# Meeting the Exposed Strands of uL24 with a Minibinder

The target is the large ribosomal subunit protein uL24 from Gammaproteobacteria, a component of the ribosome. Its binding site is a chemical patchwork: strands with backbone groups free to pair, lysines and glutamates side by side, and small greasy patches between them. A binder must satisfy the charges and cover the grease at once.

Target sequence: MNRIKKGDEVIIIAGKNKGNTGTVESVKDDRVVITGQNLVTKHIKGNPMTGETGGLIKKEAAIHTSNVMLVEDGKGVRVGFRDEAGKKVRFSKKSGATI

Starting minibinder sequence: DEVKIEVKGSTVTLTKTYVFKDGEGWVRVSVILPIPSPRRARLAARMWREFVKENPEVFYPEEGSMTEAEFDRQMEEKMKEFLRRLKEAEENQ

Backbone model:
């Protein structure tokens, strides 16, 4: 059962992006891409004299799931798993709510 | 995954995930082209889709075959080449 799912609101808890929040865009293996986080932007300059436009290359590197926590009420929370009607569900260890 | 090309107003965005030789996992890359008008952006998107097909070595490299710096240099060159083609196409309308 995956601790972090696409669409979750998460907070980064380690590294240079610590404290930033965002929505999980994608999950693969033990890594996630968070929209707008771990972002590098390269500006490709145009030529206004000839009318050539430039552009941007934006890169969002995946972050290991051990470095993020789910956000509940604006704060990072730890999650647990429990059985409900024969299915394993994810719940907030802070509130006890299924999430 | 596939290259995705979206038009939002006057902006054409290409998005794909890459794995670089010198990276730690996968990176979502967005190539964003501002175009002078929404009509021209739709034309540019059609041309961009064809340009991607012509240049699979840059847009669909084998995972881990390039460093990030190599990818950036090649993508920048391809962006400039595409923008030249787009300008030529607009001048012939």
């Amino acid at each position: 059962m995956n601790r972090i799912k696409k669409g979750d609101e998460v907070i980064i808890i380690a590294g240079k992006n610590k404290g930033n929040t965002g929505t999980v865009e994608s999950v693969k293996d033990d890594r996630v891409v968070i929209t707008g986080q771990n972002l590098v932007t390269k500006h490709i300059k145009g030529n206004p004299m000839t009318g050539e436009t430039g552009g941007l290359i934006k890169k969002e590197a995946a972050i290991h799931t051990s470095n993020v926590m789910l956000v509940e009420d604006g704060k990072g929370v730890r999650v647990g798993f429990r059985d409900e009607a024969g299915k394993k569900v994810r719940f907030s260890k802070k509130s006890g709510a299924t999430i | 995954d596939e290259v995705k090309i979206e038009v939002k107003g006057s902006t054409v965005t290409l998005t794909k995930t890459y794995v670089f030789k010198d990276g730690e996992g996968w990176v979502r890359v967005s190539v964003i082209l501002p175009i002078p008008s929404p009509r021209r952006a739709r034309l540019a998107a059609r041309m961009w889709r064809e340009f991607v097909k012509e240049n699979p070595e840059v847009f669909y490299p084998e995972e881990g075959s390039m460093t990030e710096a190599e990818f950036d240099r090649q993508m920048e060159e391809k962006m400039k080449e595409f923008l030249r083609r787009l300008k030529e196409a607009e001048e012939n309308q």

The binder answers with two elements. Its strand 3 runs along target residues Leu56 to Ala62, pairing backbone to backbone, while its helix 2 covers target Ile44, Gly55 and Ile57 and reaches target Lys42 and Lys59 with acids. Structures and outcomes alike are computed: with nothing tested at the bench, each effect is called from how a structure prediction model scores the interface.

Each candidate below changes the reference, the best design so far, which at first is the starting design.

## Candidate 1: R84K

Arg84 sits on the binder's helix 2, where it lightly brushes target Glu52. The mutation to lysine keeps the positive charge on a different side chain.

Predicted binding is about unchanged, and the reference stays as it is. Lys84 makes no lasting contact with the target, and nearby Leu83 loses its packing on target Gly54. Since Arg84 has so slight a contact to begin with, there is probably little here to lose.

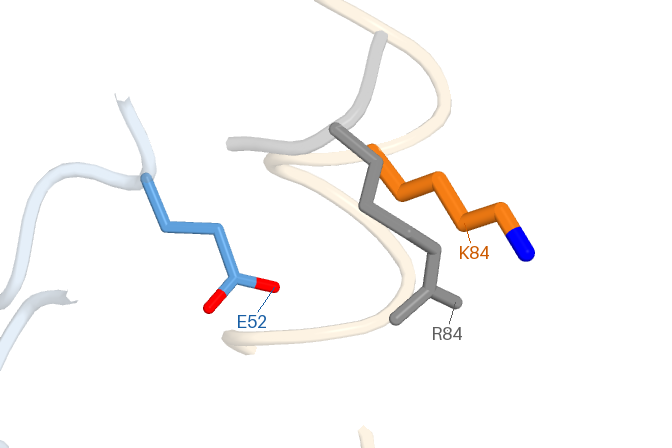
Close-up of R84K with target Glu52: old side chain gray, new one orange, target residue blue. The close-ups each come from a single predicted structure, whose polar contacts are dashed; the description keeps to bonds found in a majority of the models.

## Candidate 2: S30T + E68D

Two mutations arrive together. Ser30, in strand 3, pairs through its backbone with the backbone of target Lys58. Glu68, on helix 2, packs against target Lys59 and forms a salt bridge with it.

This candidate is a better predicted binder and becomes the reference. Thr30 keeps the backbone pairing, and Asp68 keeps the salt bridge but not the packing. Elsewhere, binder Trp26 gains contact with target Arg31, Ile32 with target Leu56, and Asp72 with target Lys42. These added contacts may account for the gain, though nothing separates the share of one mutation from that of the other.

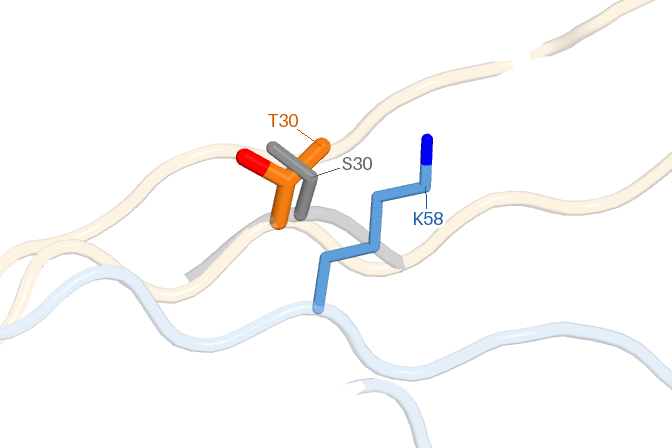
Close-up of S30T with target Lys58.

## Candidate 3: W26F + P61A

Trp26, in the loop leading into strand 3, packs on target Lys28, Arg31, Val32, Val33 and Ala62, and its backbone pairs with that of Ala62. Pro61 lies in another binder loop and has no lasting contact with the target. Here they become phenylalanine and alanine.

The pair is predicted to diminish binding severely, so the reference holds. The model finds no placement it trusts, which leaves no new contacts to read. The contacts don't show which mutation is responsible.

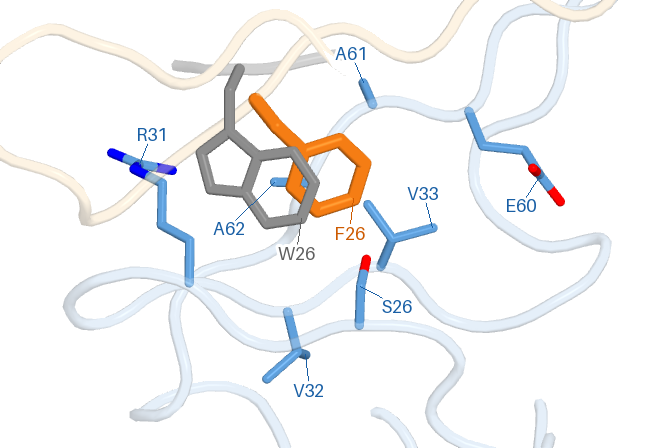
Close-up of W26F, laid onto the earlier design's pose, with target Ser26, Arg31, Val32, Val33, Glu60, Ala61 and Ala62.

## Candidate 4: D1Y

Asp1, at the very start of the binder, just grazes target Lys28. Tyrosine replaces its negative charge with a large aromatic ring.

The result is a far poorer predicted binder, and the reference is kept. The complex no longer has a reliable modelled pose. Losing an acid near a lysine may contribute, but so faint a contact doesn't explain so large a drop.

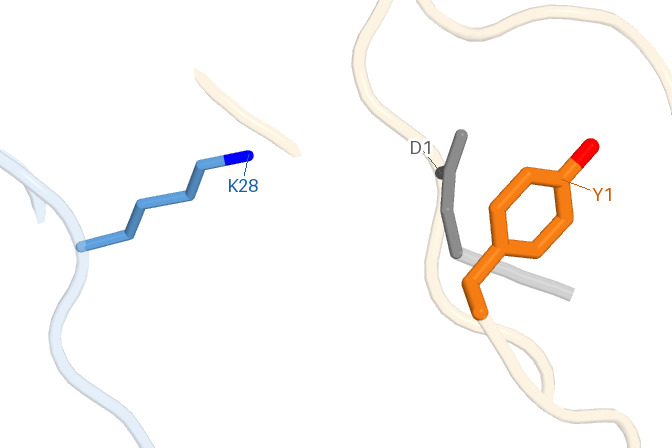
Close-up of D1Y with target Lys28.

## Candidate 5: V31R

Val31, in strand 3, lies between two residues that pair with the target and makes only light contact with target Leu56 and Ile57. Arginine is much longer and carries a charge.

Predicted binding falls steeply, and the reference doesn't change. With no dependable pose, Arg31 can't be assigned any contacts. One possible reason is size: the position may not have room for a longer side chain.

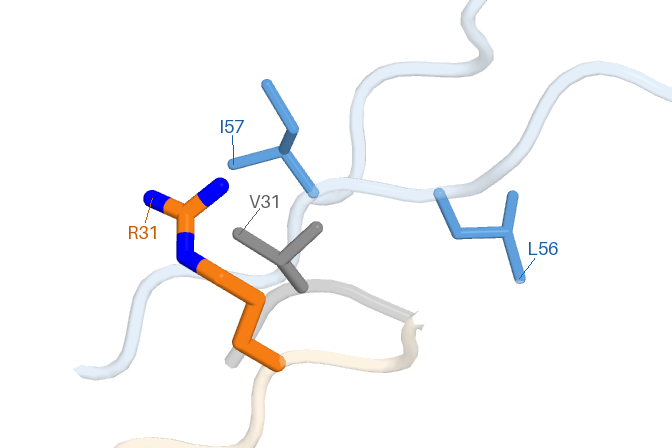
Close-up of V31R, laid onto the earlier design's pose, with target Leu56 and Ile57.

## Candidate 6: W26F

The loop residue Trp26 is now changed alone. In the reference it still packs on target Lys28, Arg31, Val32, Val33 and Ala62, with its backbone paired to Ala62.

W26F is predicted to boost binding greatly, and it joins S30T and E68D in the reference. Phe26 keeps every one of those contacts and adds target Ser26 and Val27. A smaller aromatic ring probably suits this mixed surface better. The comparison also clarifies candidate 3: the same mutation fails there only in the company of P61A, so the predicted loss depends on changing that proline.

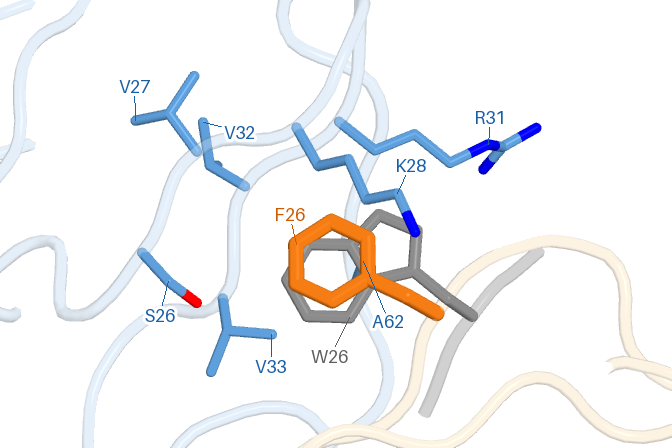
Close-up of W26F with target Ser26, Val27, Lys28, Arg31, Val32, Val33 and Ala62.

## Candidate 7: V29I

Val29, in strand 3, packs on target Lys59. Isoleucine is also greasy, and larger by one carbon.

It makes a far poorer predicted binder, and the reference remains in place. The model loses confidence in how the two proteins fit together. The extra bulk may be unwelcome, although the contacts alone don't explain so strong an effect from so small a change.

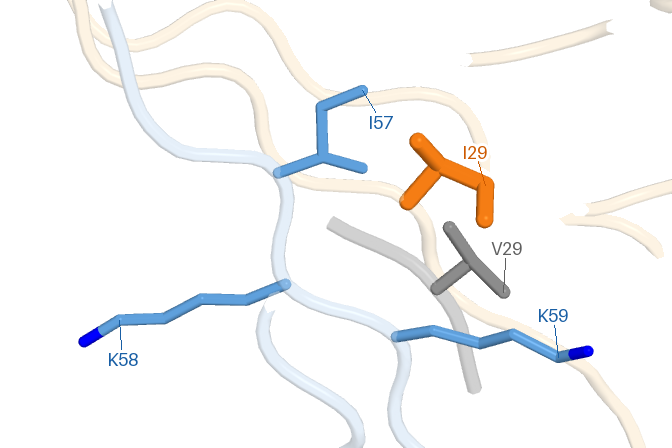
Close-up of V29I with target Ile57, Lys58 and Lys59.

## Candidate 8: R28F

Arg28, in strand 3, is a busy residue. It packs on target Glu25 and Val33, forms salt bridges with target Glu25 and Glu60, and pairs through its backbone with Glu60. Phenylalanine is greasy and uncharged.

The mutation is predicted to diminish binding drastically, and the reference carries on. No trustworthy pose emerges. The likely cause is the loss of the positive charge that faces two target acids.

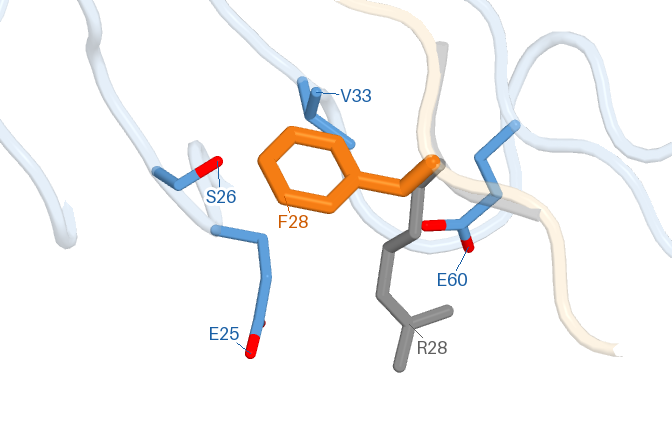
Close-up of R28F with target Glu25, Ser26, Val33 and Glu60.

## Candidate 9: F26P

Position 26 changes again, this time from the phenylalanine in the reference. Phe26 packs on target Ser26, Val27, Lys28, Arg31, Val32, Val33 and Ala62, and its backbone pairs with Ala62. Proline is smaller and has no aromatic ring.

F26P is a poorer predicted binder, so Phe26 stays. Pro26 retains the backbone pairing but packs only on target Arg31 and Ala62. The lost contacts suggest that the aromatic ring does much of the work.

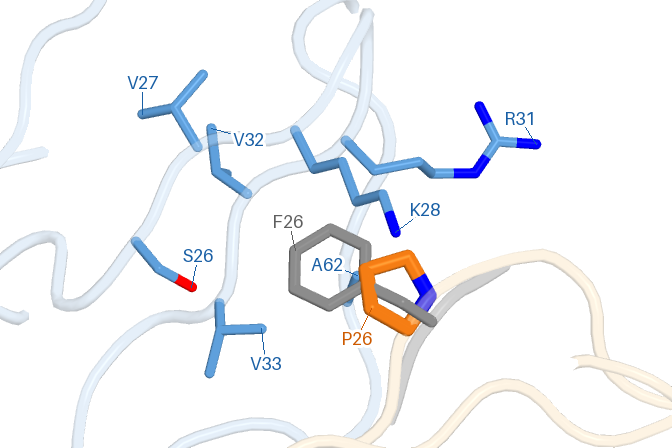
Close-up of F26P with target Ser26, Val27, Lys28, Arg31, Val32, Val33 and Ala62.

## Candidate 10: V27F + L83I

Val27, in strand 3, packs on target Lys59 and Ala61. Leu83, on helix 2, packs on target Gly54. The first becomes a large aromatic residue, the second a differently branched residue of the same size.

Together they are predicted to weaken binding heavily, and neither is carried forward. The modelled complex has no clear arrangement. Phenylalanine's bulk beside small Ala61 is a plausible culprit, but the two mutations aren't tested apart.

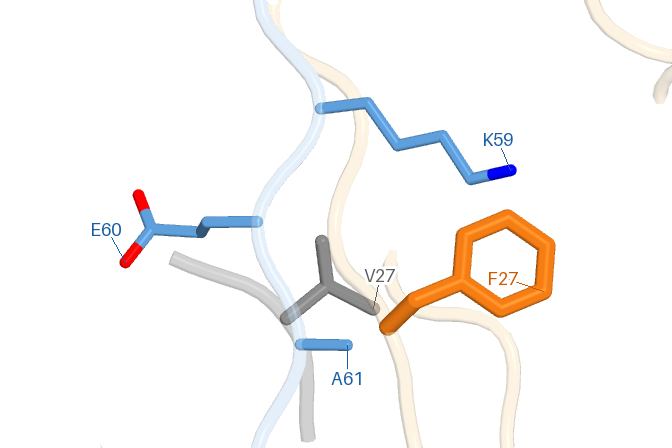
Close-up of V27F with target Lys59, Glu60 and Ala61.

## Candidate 11: M75I

Met75, on helix 2, packs on target Ile57. Isoleucine keeps the greasy character in a shorter, branched side chain.

The candidate is a far poorer predicted binder, and Met75 is retained. Again the pose is too uncertain to yield contacts. The shorter side chain may cover target Ile57 less well.

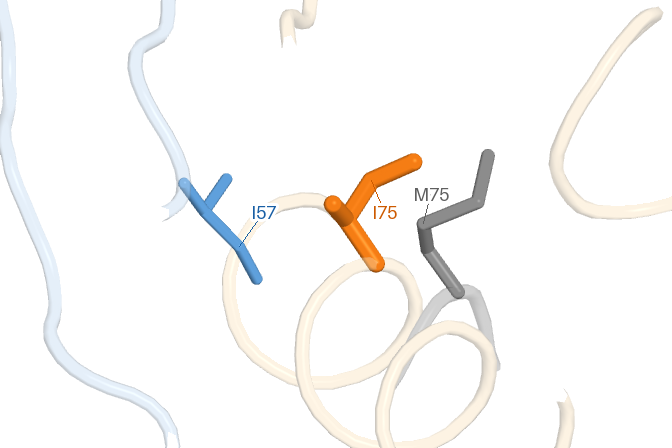
Close-up of M75I with target Ile57.

## Candidate 12: F26A + I32T

Phe26 has the broad loop contacts described above. Ile32, in strand 3, packs on target Leu56 and Lys58 and pairs through its backbone with Leu56. Alanine and threonine take their places.

Predicted binding drops sharply, and the reference is unchanged. Both backbone pairings survive, yet all side-chain packing at the two positions disappears, and binder Arg28 also loses its contact with target Val33. The backbone pairings evidently don't make up for the lost greasy surface in the model, though the two losses can't be weighed separately.

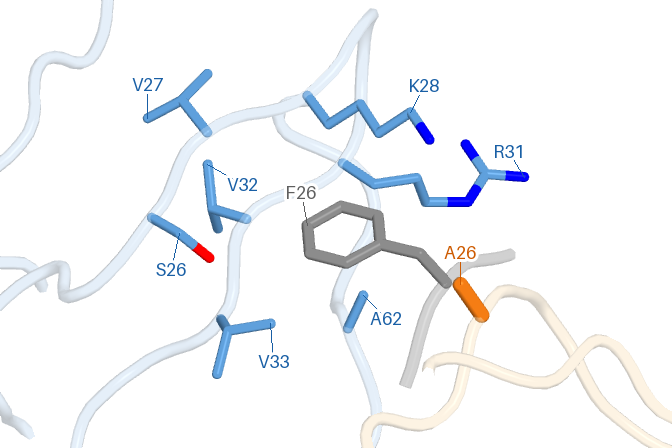
Close-up of F26A with target Ser26, Val27, Lys28, Arg31, Val32, Val33 and Ala62.

## Candidate 13: V31R

The arginine mutation at Val31 returns, now in the reference that carries Phe26. In this setting Val31 touches target Leu56 only lightly.

It is once more a far poorer predicted binder, and Val31 stays. No confident arrangement is found, so the improved loop doesn't rescue the change. A long side chain again seems hard to accommodate.

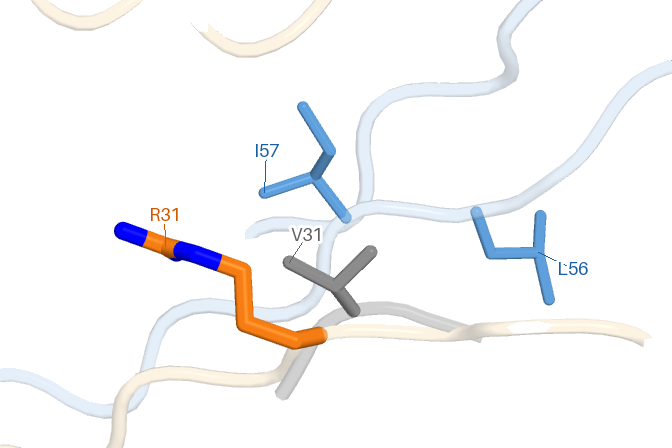
Close-up of V31R, laid onto the earlier design's pose, with target Leu56 and Ile57.

## Candidate 14: R28E + V29W

Arg28 makes its salt bridges with target Glu25 and Glu60, its packing on Glu25 and Val33, and its backbone pairing with Glu60. Its neighbor Val29 packs on target Lys59. One mutation reverses a charge, and the other installs a very large aromatic side chain.

The pair is predicted to diminish binding profoundly, leaving the reference as it was. The model offers no reliable pose. A glutamate facing two target glutamates should repel them, but the tryptophan may do harm too.

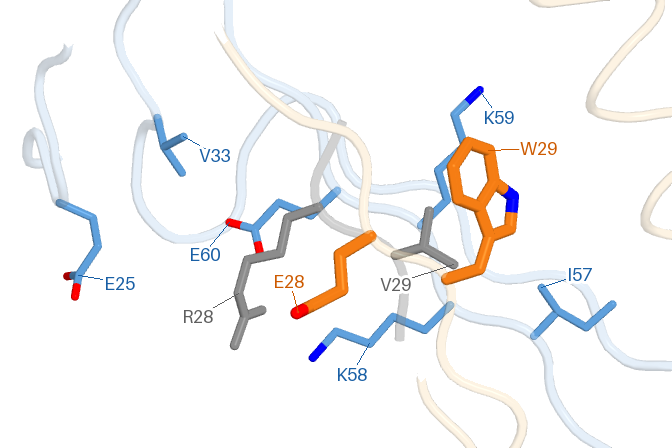
Close-up of R28E and V29W with target Glu25, Val33, Ile57, Lys58, Lys59 and Glu60.

## Candidate 15: V27I + R28K

Val27 packs on target Lys59 and Ala61, while Arg28 holds target Glu25 and Glu60 and touches Val33. Both mutations are conservative: a slightly larger greasy residue, and another positive charge.

This is a poorer predicted binder, and the reference stands. Ile27 keeps both contacts. Lys28 keeps both salt bridges, the backbone pairing and the packing on Glu25, but not the contact with target Val33. That missing contact may matter, though the effects of the two mutations remain entangled.

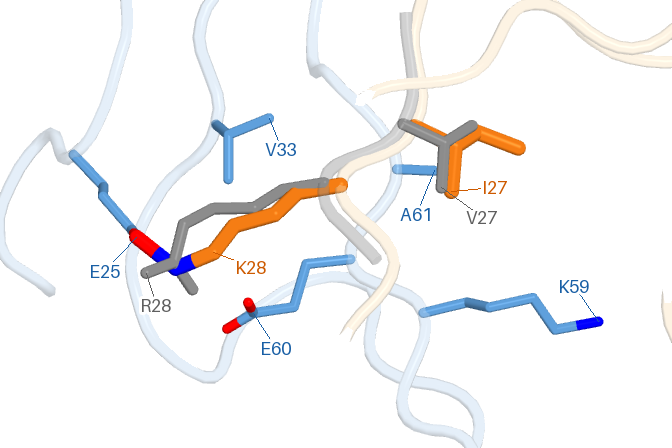
Close-up of V27I and R28K with target Glu25, Val33, Lys59, Glu60 and Ala61.

## Candidate 16: V31I

Val31, still in light contact with target Leu56, becomes isoleucine, which is one carbon larger and just as greasy.

Predicted binding deteriorates greatly, and valine is kept. No pose is convincing enough to show new contacts. Because this mutation adds no charge, size is the simpler suspect at this position, but it remains an inference.

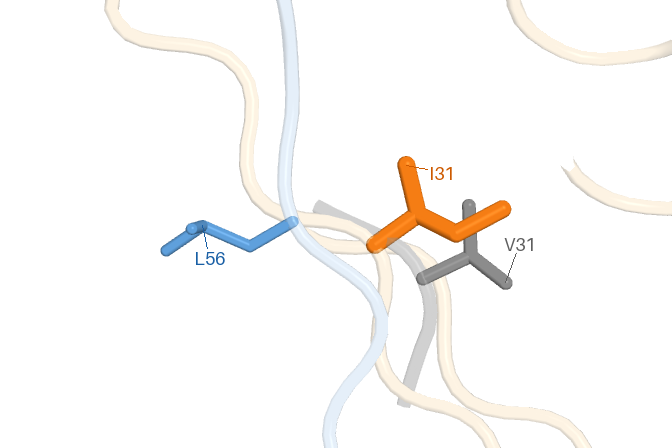
Close-up of V31I, laid onto the earlier design's pose, with target Leu56.

## The best design

The best design overall is the reference carrying S30T, E68D and W26F. It is a far better predicted binder than the starting design, and its modelled interface is confident.

Final minibinder sequence: DEVKIEVKGSTVTLTKTYVFKDGEGFVRVTVILPIPSPRRARLAARMWREFVKENPEVFYPEEGSMTDAEFDRQMEEKMKEFLRRLKEAEENQ

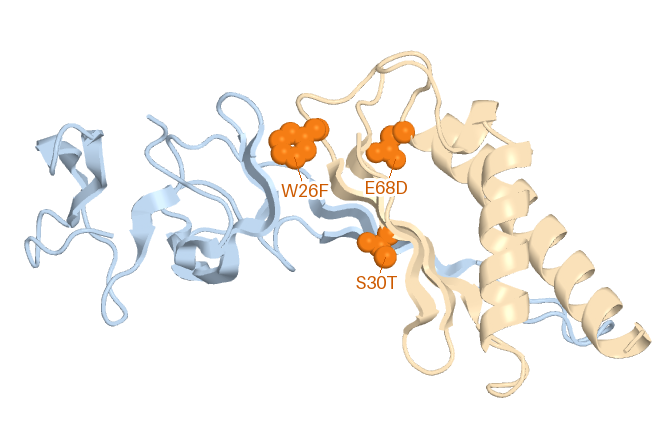
The whole final complex, with the target pale blue, the binder pale orange, and the side chains that differ from the start as orange spheres.

## What this target wants from a binder

The predictions favor a medium-sized aromatic residue at binder position 26. Phenylalanine spreads across target Ser26 to Ala62 better than tryptophan, while proline gives up much of that contact. Alanine gives up all the packing, though it was tried only alongside I32T.

Position 28 wants a positive charge to meet target Glu25 and Glu60. Arginine is the best choice seen. Phenylalanine does badly alone, glutamate does badly beside V29W, and lysine falls short in company with V27I.

Along the rest of strand 3, compact valines are favored at 27, 29 and 31. Every larger replacement tried there accompanies a predicted loss, with the evidence cleanest at 29 and 31, where single mutations fail; at 27 the changes always came in pairs. Ile32 offers greasy cover for target Leu56, and threonine there is best avoided, with the doubt that it was tested only with F26A.

On helix 2, acids at 68 and 72 suit target Lys59, and greasy residues at 75, 79 and 83 cover target Ile44, Gly54, Gly55 and Ile57. Methionine is preferred to isoleucine at 75. Position 84 tolerates either arginine or lysine.

Finally, light contact doesn't mean freedom to change. Asp1 and Val31 hardly meet the target, and Pro61 doesn't, yet candidates that alter them fare far worse in the model. The predictions favor leaving all three alone.